Nanobody variants against the PH domain of Ras GTPase-activating protein 1

The target is the PH domain of bovine Ras GTPase-activating protein 1: NIVKKGYLLKKGKGKRWKNLYFILEGSDAQLIYFESEKRATKPKGLIDLSVCSVYVVHDSLFGRPNCFQIVVQHFSEEHYIFYFAGETPEQAEDWMKGLQAFCN

The starting binder is a nanobody: QVQLQESGGGLVQAGGSLRLSCAASGFTVSELYMGWYRQAPGKEREFVAAIFVDGDTVYADSVKGRFTISRDNAKNTVYLQMNSLKPEDTAVYYCAASDESDDAWRFYWGQGTQVTVSS

Folding the sequences together gives this model.
């Protein structure tokens, strides 16, 4: 069941930001992303939201506004962080609200 | 196996200075994002300073002009020079490393070192 879909900037290696197509799938609590909507048959990656937290990211970290992160934690001391940015504050807020529903 | 060990924390008077060290093993510090984060009692862990693989540095607004992050590749160590310390800088300071991946940034954390700034 698709809860939300659309483009969003995702932080890549170094200073890169990629405009990727995301599908928030509610049944399995997954955020699946693709190179583009046209290529939505071959996912570029997947984020398991079953154990996650969503936080605003301070503008100074990457030098741009409207950033947030998804923190996915393991039982170990390791954890993974995905960084995102909206092109507008409203886009970032809307995505954060959709994602936060799975984190509590 | 990536390991990070912080040192250099302690008790210091307001206006004083401390230099924190983060000794790394299992990787070369120039190959990863290296950052300092801090957590005061009852608060969430917050970003302080970072040095990216390309050498660029970034700082939280609250520490700009007072703190300097640097790395010494020969010693495989990252430093946080903290000057003009204030009581609000009191926190446990954590070193972090990450591979700056195109997908998820995998973070490794040290155990932390306490910094206490008295008036």
């Amino acid at each position: 069941n698709i809860v939300k879909k659309g483009y969003l900037l995702k932080k890549g290696k170094g200073k890169r930001w990629k405009n990727l197509y995301f599908i928030l799938e509610g049944s399995d609590a997954q955020l699946i992303y693709f190179e583009s909507e046209k290529r939505a048959t071959k996912p570029k990656g997947l984020i398991d939201l079953s154990v996650c937290s969503v936080y605003v990211v301070h503008d100074s970290l990457f030098g741009r506004p409207n950033c947030f992160q998804i923190v996915v934690q393991h039982f170990s001391e390791e954890h993974y962080i995905f960084y995102f940015a909206g092109e507008t504050p409203e886009q970032a807020e809307d995505w954060m609200k959709g994602l936060q529903a799975f984190c509590n | 196996q990536v390991q990070l060990q912080e040192s250099g924390g302690g008790l210091v008077q307001a206006g004083g200075s401390l230099r924190l060290s983060c000794a790394a093993s299992g990787f070369t510090v120039s190959e990863l994002y290296m950052g300092w984060y801090r957590q005061a009692p009852g608060k969430e862990r917050e970003f302080v300073a970072a040095i990216f693989v390309d050498g660029d540095t970034v700082y939280a607004d609250s520490v700009k002009g007072r703190f300097t992050i640097s790395r010494d590749n020969a010693k495989n160590t990252v430093y946080l020079q903290m000057n003009s310390l204030k009581p609000e800088d009191t926190a446990v300071y954590y070193c972090a490393a990450s591979d700056e991946s195109d997908d998820a940034w995998r973070f490794y954390w040290g155990q932390g070192t306490q910094v206490t700034v008295s008036s």

The site includes a basic stretch from Lys10 to Arg16, a loop carrying Ser60, Leu61 and Phe62, and a largely aromatic strand from His79 to Tyr83. Numbering runs sequentially along each chain, without an antibody scheme. All structures and outcomes here are computed rather than measured. Each round changes the best design so far, called the parent sequence, and is compared with it.

Round 1 makes D103E in CDR3, where Asp103 hydrogen-bonds to the target's Tyr33 and, through its backbone, to Lys10. The variant gives a predicted loss of affinity. No reliable pose emerges, so we can only infer that the longer side chain misplaces the carboxylate. Asp103 stays.

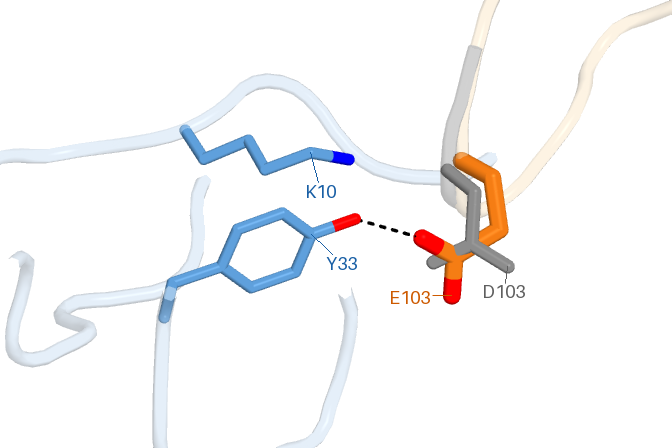
D103E is shown with the old side chain in gray, the new one in orange, and target Lys10 and Tyr33 in blue. Here and below, any dashes link polar atoms that lie close in one sampled model; the text follows the consensus of the predictions, so the two can differ.

Round 2 tries F52L in CDR2, where Phe52 rests against target Phe62. With this change, the modelled complex seems more loosely bound. Its geometry is uncertain, but leucine may be a poor substitute for a flat ring against an aromatic partner.

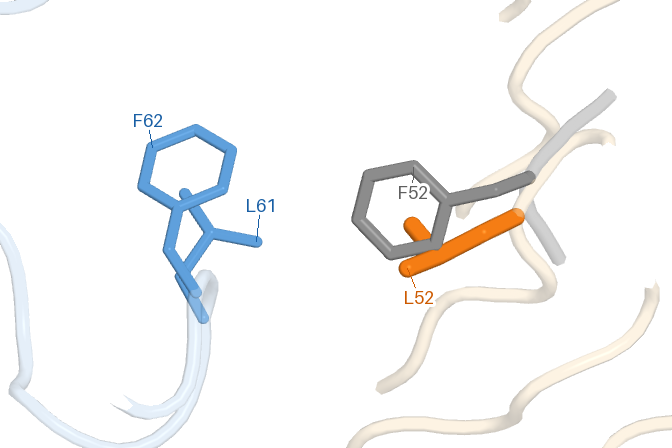
F52L is shown with target Leu61 and Phe62.

Round 3 replaces that same ring beside target Phe62 with a polar amide, F52N. The prediction flags it as probably looser than the parent sequence. Again the pose is unresolved. Leucine and asparagine both lack the size and aromatic face of phenylalanine, which may explain both results. Phe52 stays.

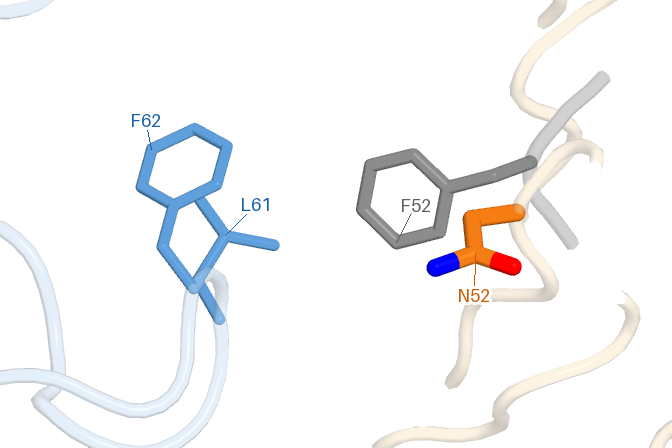
F52N is shown with target Leu61 and Phe62.

Round 4 makes V58T in CDR2, where Val58 lies against target Leu61. The result is a large predicted gain in affinity. Thr58 keeps that contact and adds a hydrogen bond to the Leu61 backbone, while binder Asp56 stops packing against target Lys15. Threonine has nearly valine's shape, so it probably supplies a polar partner without disturbing the fit. V58T is carried forward.

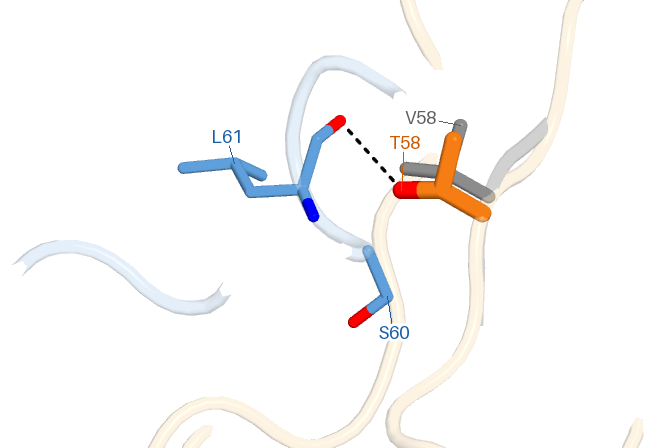
V58T is shown with target Ser60 and Leu61.

Round 5 tries D99E at a CDR3 residue with no lasting target contact. The computed complex seems more tightly bound. Glu99 has no such contact either, but binder Ser101 gains a backbone-to-backbone hydrogen bond with target Lys13, and binder Trp105 loses touch with target Phe62. The benefit may be indirect, through loop shape. D99E is kept.

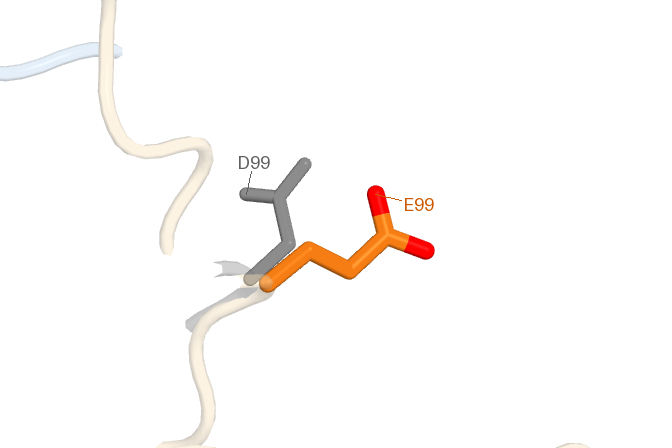
D99E is shown with no target residue near enough to draw.

Round 6 makes F107E in CDR3. Phe107 lies against target Ile81 and Tyr83 and pairs its backbone with that of His79. The variant is flagged as probably far looser than the parent sequence. Glu107 retains only the Ile81 contact, and packing shifts elsewhere. A charged group likely suits this nonpolar surface poorly, and the change is dropped.

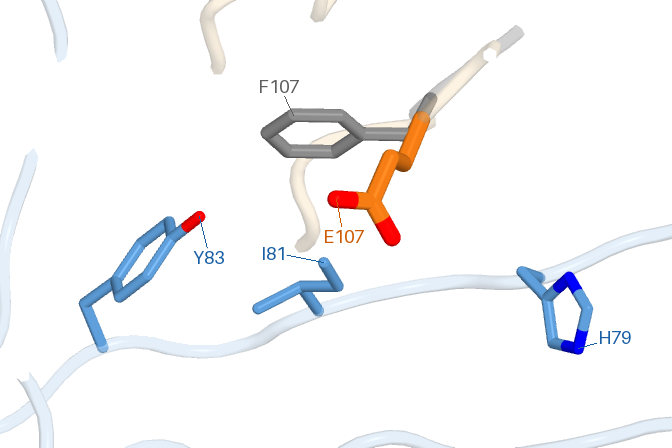
F107E is shown with target His79, Ile81 and Tyr83.

Round 7 combines F52W/A104G. Binder Phe52 now touches target Leu61 and Phe62, while Ala104 in CDR3 touches target Tyr80 and Phe82. Predicted affinity falls sharply, and no dependable pose results. Tryptophan may be too bulky, but this pair alone cannot assign blame. Neither change is kept.

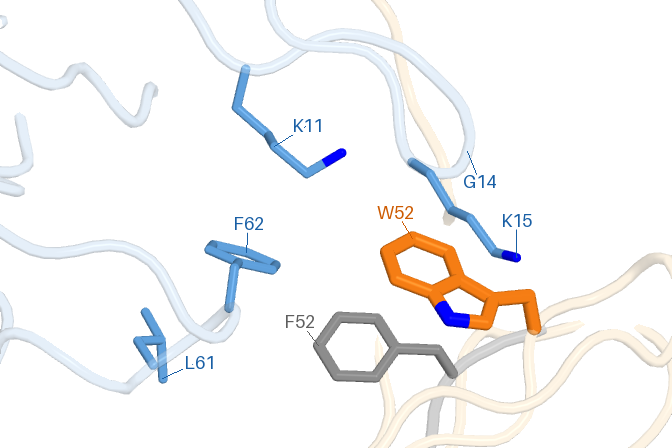
F52W is shown with target Lys11, Gly14, Lys15, Leu61 and Phe62.

Round 8 tries T58I/D102Y. Binder Thr58 hydrogen-bonds to target Leu61. Asp102 in CDR3 hydrogen-bonds to target Lys10 and Lys13 and forms salt bridges with Arg16 and Lys18. The modelled complex seems much more loosely bound, and the binder cannot be placed reliably. Losing the hydroxyl, the negative charge or both could be responsible. The parent sequence stands.

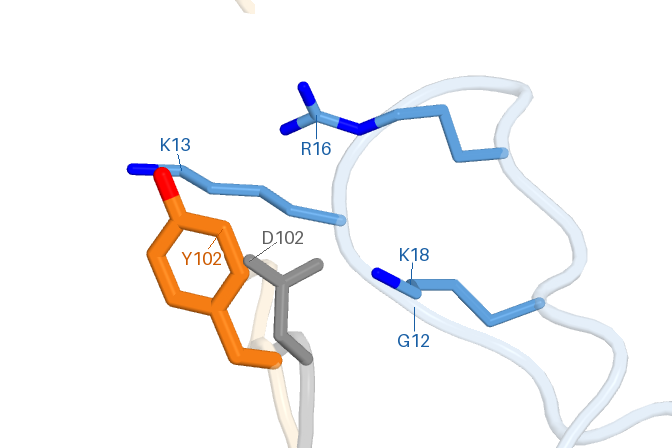
D102Y is shown with target Gly12, Lys13, Arg16 and Lys18.

Round 9 makes S98A/A104G in CDR3. Ser98 has no persistent target contact, and Ala104 sits against target Tyr80 and Phe82. The prediction marks this pair as probably tighter than the parent sequence. Ala98 makes no regular contact and Gly104 only grazes the strand, but binder Trp105 gains a hydrogen bond to the target's Gly12 backbone and regains Phe62. Perhaps the loop settles better, though neither change can be credited alone. Both are carried forward. Since glycine is tolerated here, F52W becomes the likelier cause in round 7.

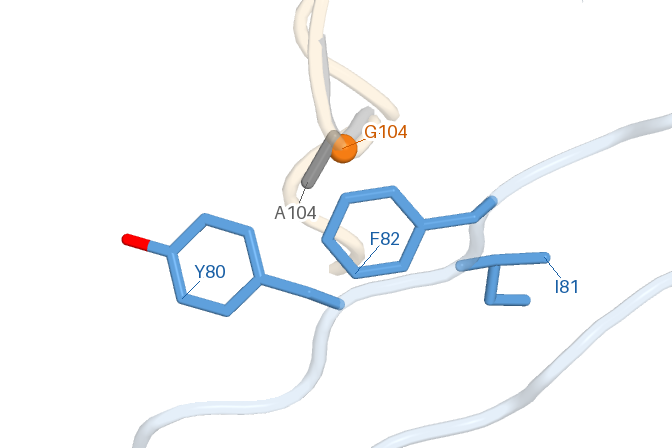
A104G is shown with target Tyr80, Ile81 and Phe82.

Round 10 tries S101T in CDR3, where the Ser101 backbone pairs with that of target Lys13. The variant shows a predicted loss of affinity. Thr101 only brushes target Lys11 to Lys13, and binder Asp103 loses its backbone bond to Lys10. The extra methyl group may crowd a close approach between the chains. Ser101 stays.

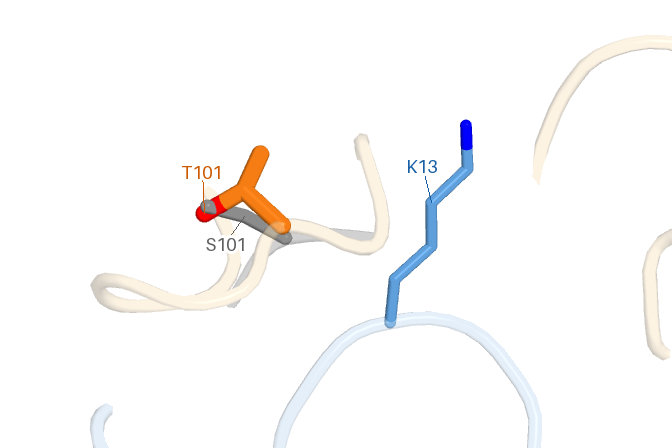
S101T is shown with target Lys13.

Round 11 combines D54A/T58I in CDR2. Asp54 forms a salt bridge with target Lys15, and Thr58 both touches and hydrogen-bonds to target Leu61. The computed complex seems far more loosely bound. Ala54 has no stable partner, Ile58 meets target Phe62 instead, and binder Tyr59 loses its backbone bond to target Ser60. Either lost polar interaction might let CDR2 slip. The pair is dropped.

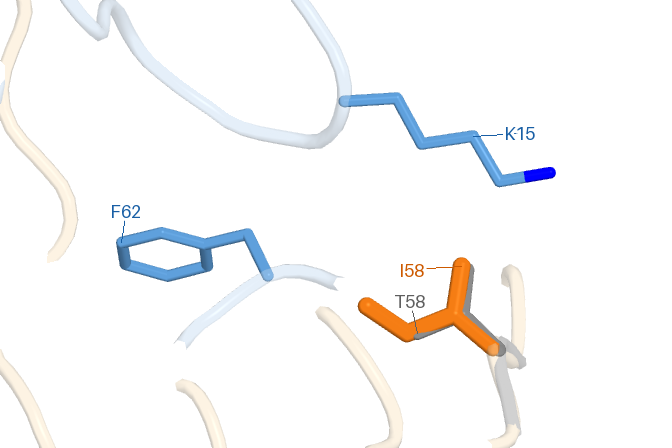
T58I is shown with target Lys15 and Phe62, the old binder laid onto the new pose.

Round 12 makes T58V/W105D. Binder Thr58 bonds to target Leu61, while Trp105 in CDR3 lies against target Lys11, Phe62 and Tyr83 and hydrogen-bonds to the Gly12 and Ile81 backbones. The prediction flags the pair as probably much looser than the parent sequence. Val58 keeps only its packing and Asp105 only the Ile81 backbone bond. Both losses may contribute, and neither change is kept.

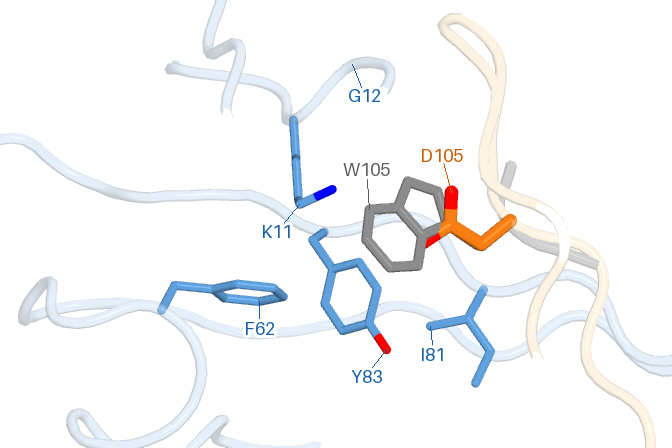
W105D, from the paired change, is shown with target Lys11, Gly12, Phe62, Ile81 and Tyr83.

Round 13 tries W105D alone, replacing the ring that meets target Lys11, Phe62 and Tyr83. The predicted loss of affinity is large, so this change suffices by itself. Asp105 keeps the Ile81 backbone bond but none of the packing, and binder Thr58 switches its hydrogen bond from target Leu61 to Ser60. A new salt bridge from binder Glu100 to target Lys11 apparently cannot replace the ring's broad surface.

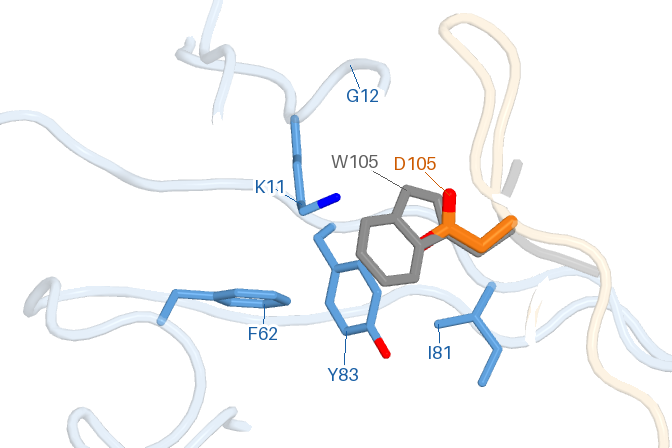
W105D is shown with target Lys11, Gly12, Phe62, Ile81 and Tyr83.

Round 14 gives the same position, with the same neighbours, another aromatic side chain, W105Y. The modelled complex seems much more loosely bound. Tyr105 keeps target Lys11, Ile81 and Tyr83 and adds a hydrogen bond to Lys11, but misses Phe62 and Gly12. Binder Thr58 and Ser101 also lose their hydrogen bonds. The site seems to need the reach and ring NH of tryptophan, which stays.

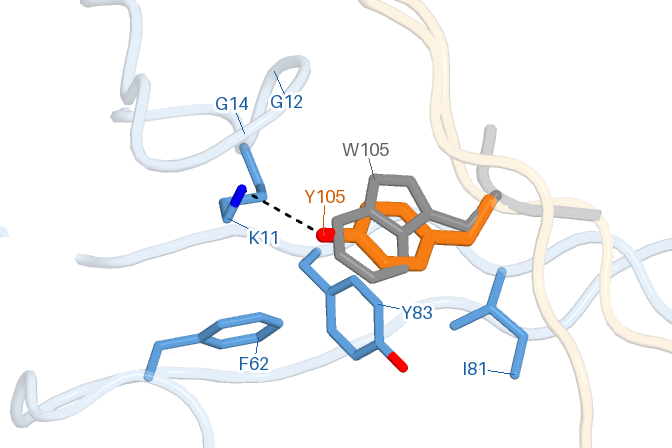
W105Y is shown with target Lys11, Gly12, Gly14, Phe62, Ile81 and Tyr83.

Round 15 combines Y33L/F107I. The binder's own Tyr33, in CDR1, touches target Leu61, and Phe107 meets target His79, Ile81 and Tyr83. The variant is predicted to be far looser than the parent sequence and has no trustworthy pose. Branched side chains may cover these surfaces less well than rings, though the effects cannot be separated. The pair is dropped.

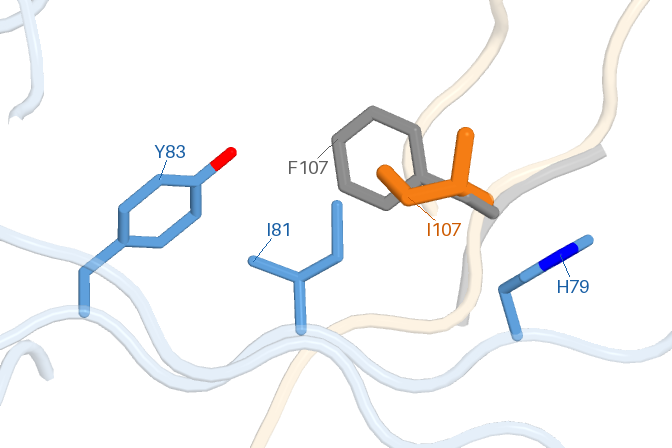
F107I is shown with target His79, Ile81 and Tyr83.

Round 16 makes S101L at the serine whose backbone pairs with target Lys13. Predicted affinity drops steeply. There is no reliable pose to inspect, but leucine fares worse than threonine did, as expected if room is limited. Ser101 stays.

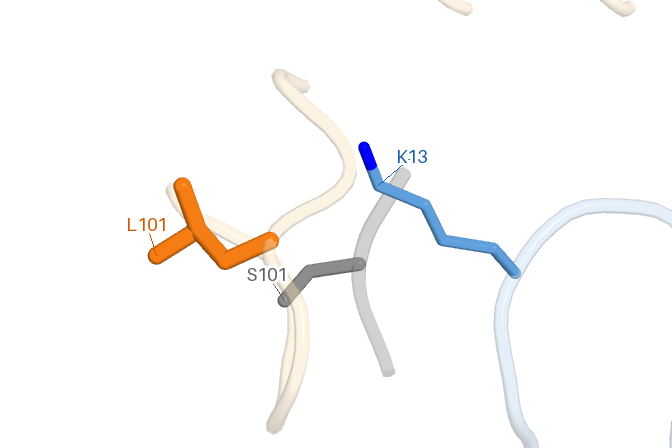
S101L is shown with target Lys13.

The best design is the parent sequence from round 9, carrying V58T/S98A/D99E/A104G. Its interface is confidently modelled, and it is predicted to bind far more tightly than the start.

Its sequence is: QVQLQESGGGLVQAGGSLRLSCAASGFTVSELYMGWYRQAPGKEREFVAAIFVDGDTTYADSVKGRFTISRDNAKNTVYLQMNSLKPEDTAVYYCAAAEESDDGWRFYWGQGTQVTVSS

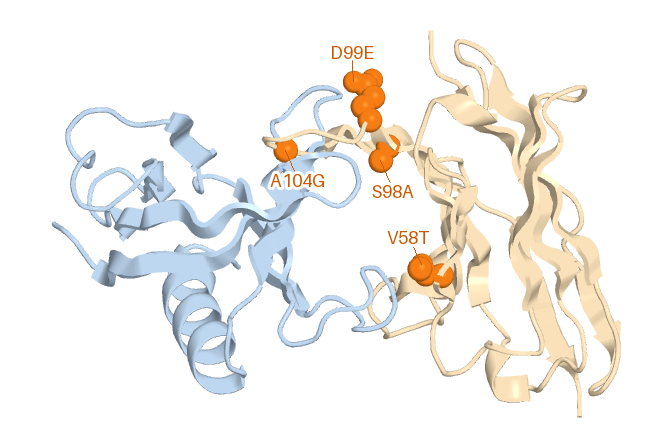
The final complex is shown with the target in pale blue, the binder in pale orange, and side chains that differ from the start as orange spheres.

The predictions favor a binder that covers the target's nonpolar surfaces with aromatic rings: Trp105 across target Lys11, Phe62 and Tyr83, Phe107 on Ile81 and Tyr83, and Phe52 on Leu61 and Phe62. They also favor threonine at binder position 58, which can both touch Leu61 and hydrogen-bond to its backbone.

Along the basic stretch, the preferred binder has a small Ser101 and a short, acidic Asp103. It keeps Asp54 and Asp102 opposite target Lys15 and Arg16, although these were changed only in combinations. Binder Glu99 and the Ala98/Gly104 pair are favored too, probably for their effect on CDR3 shape.

The predictions argue against extra bulk at binder position 101, a longer acid at 103, acids at 105 or 107, and smaller side chains at 52 or 105, even ones that remain hydrophobic or aromatic.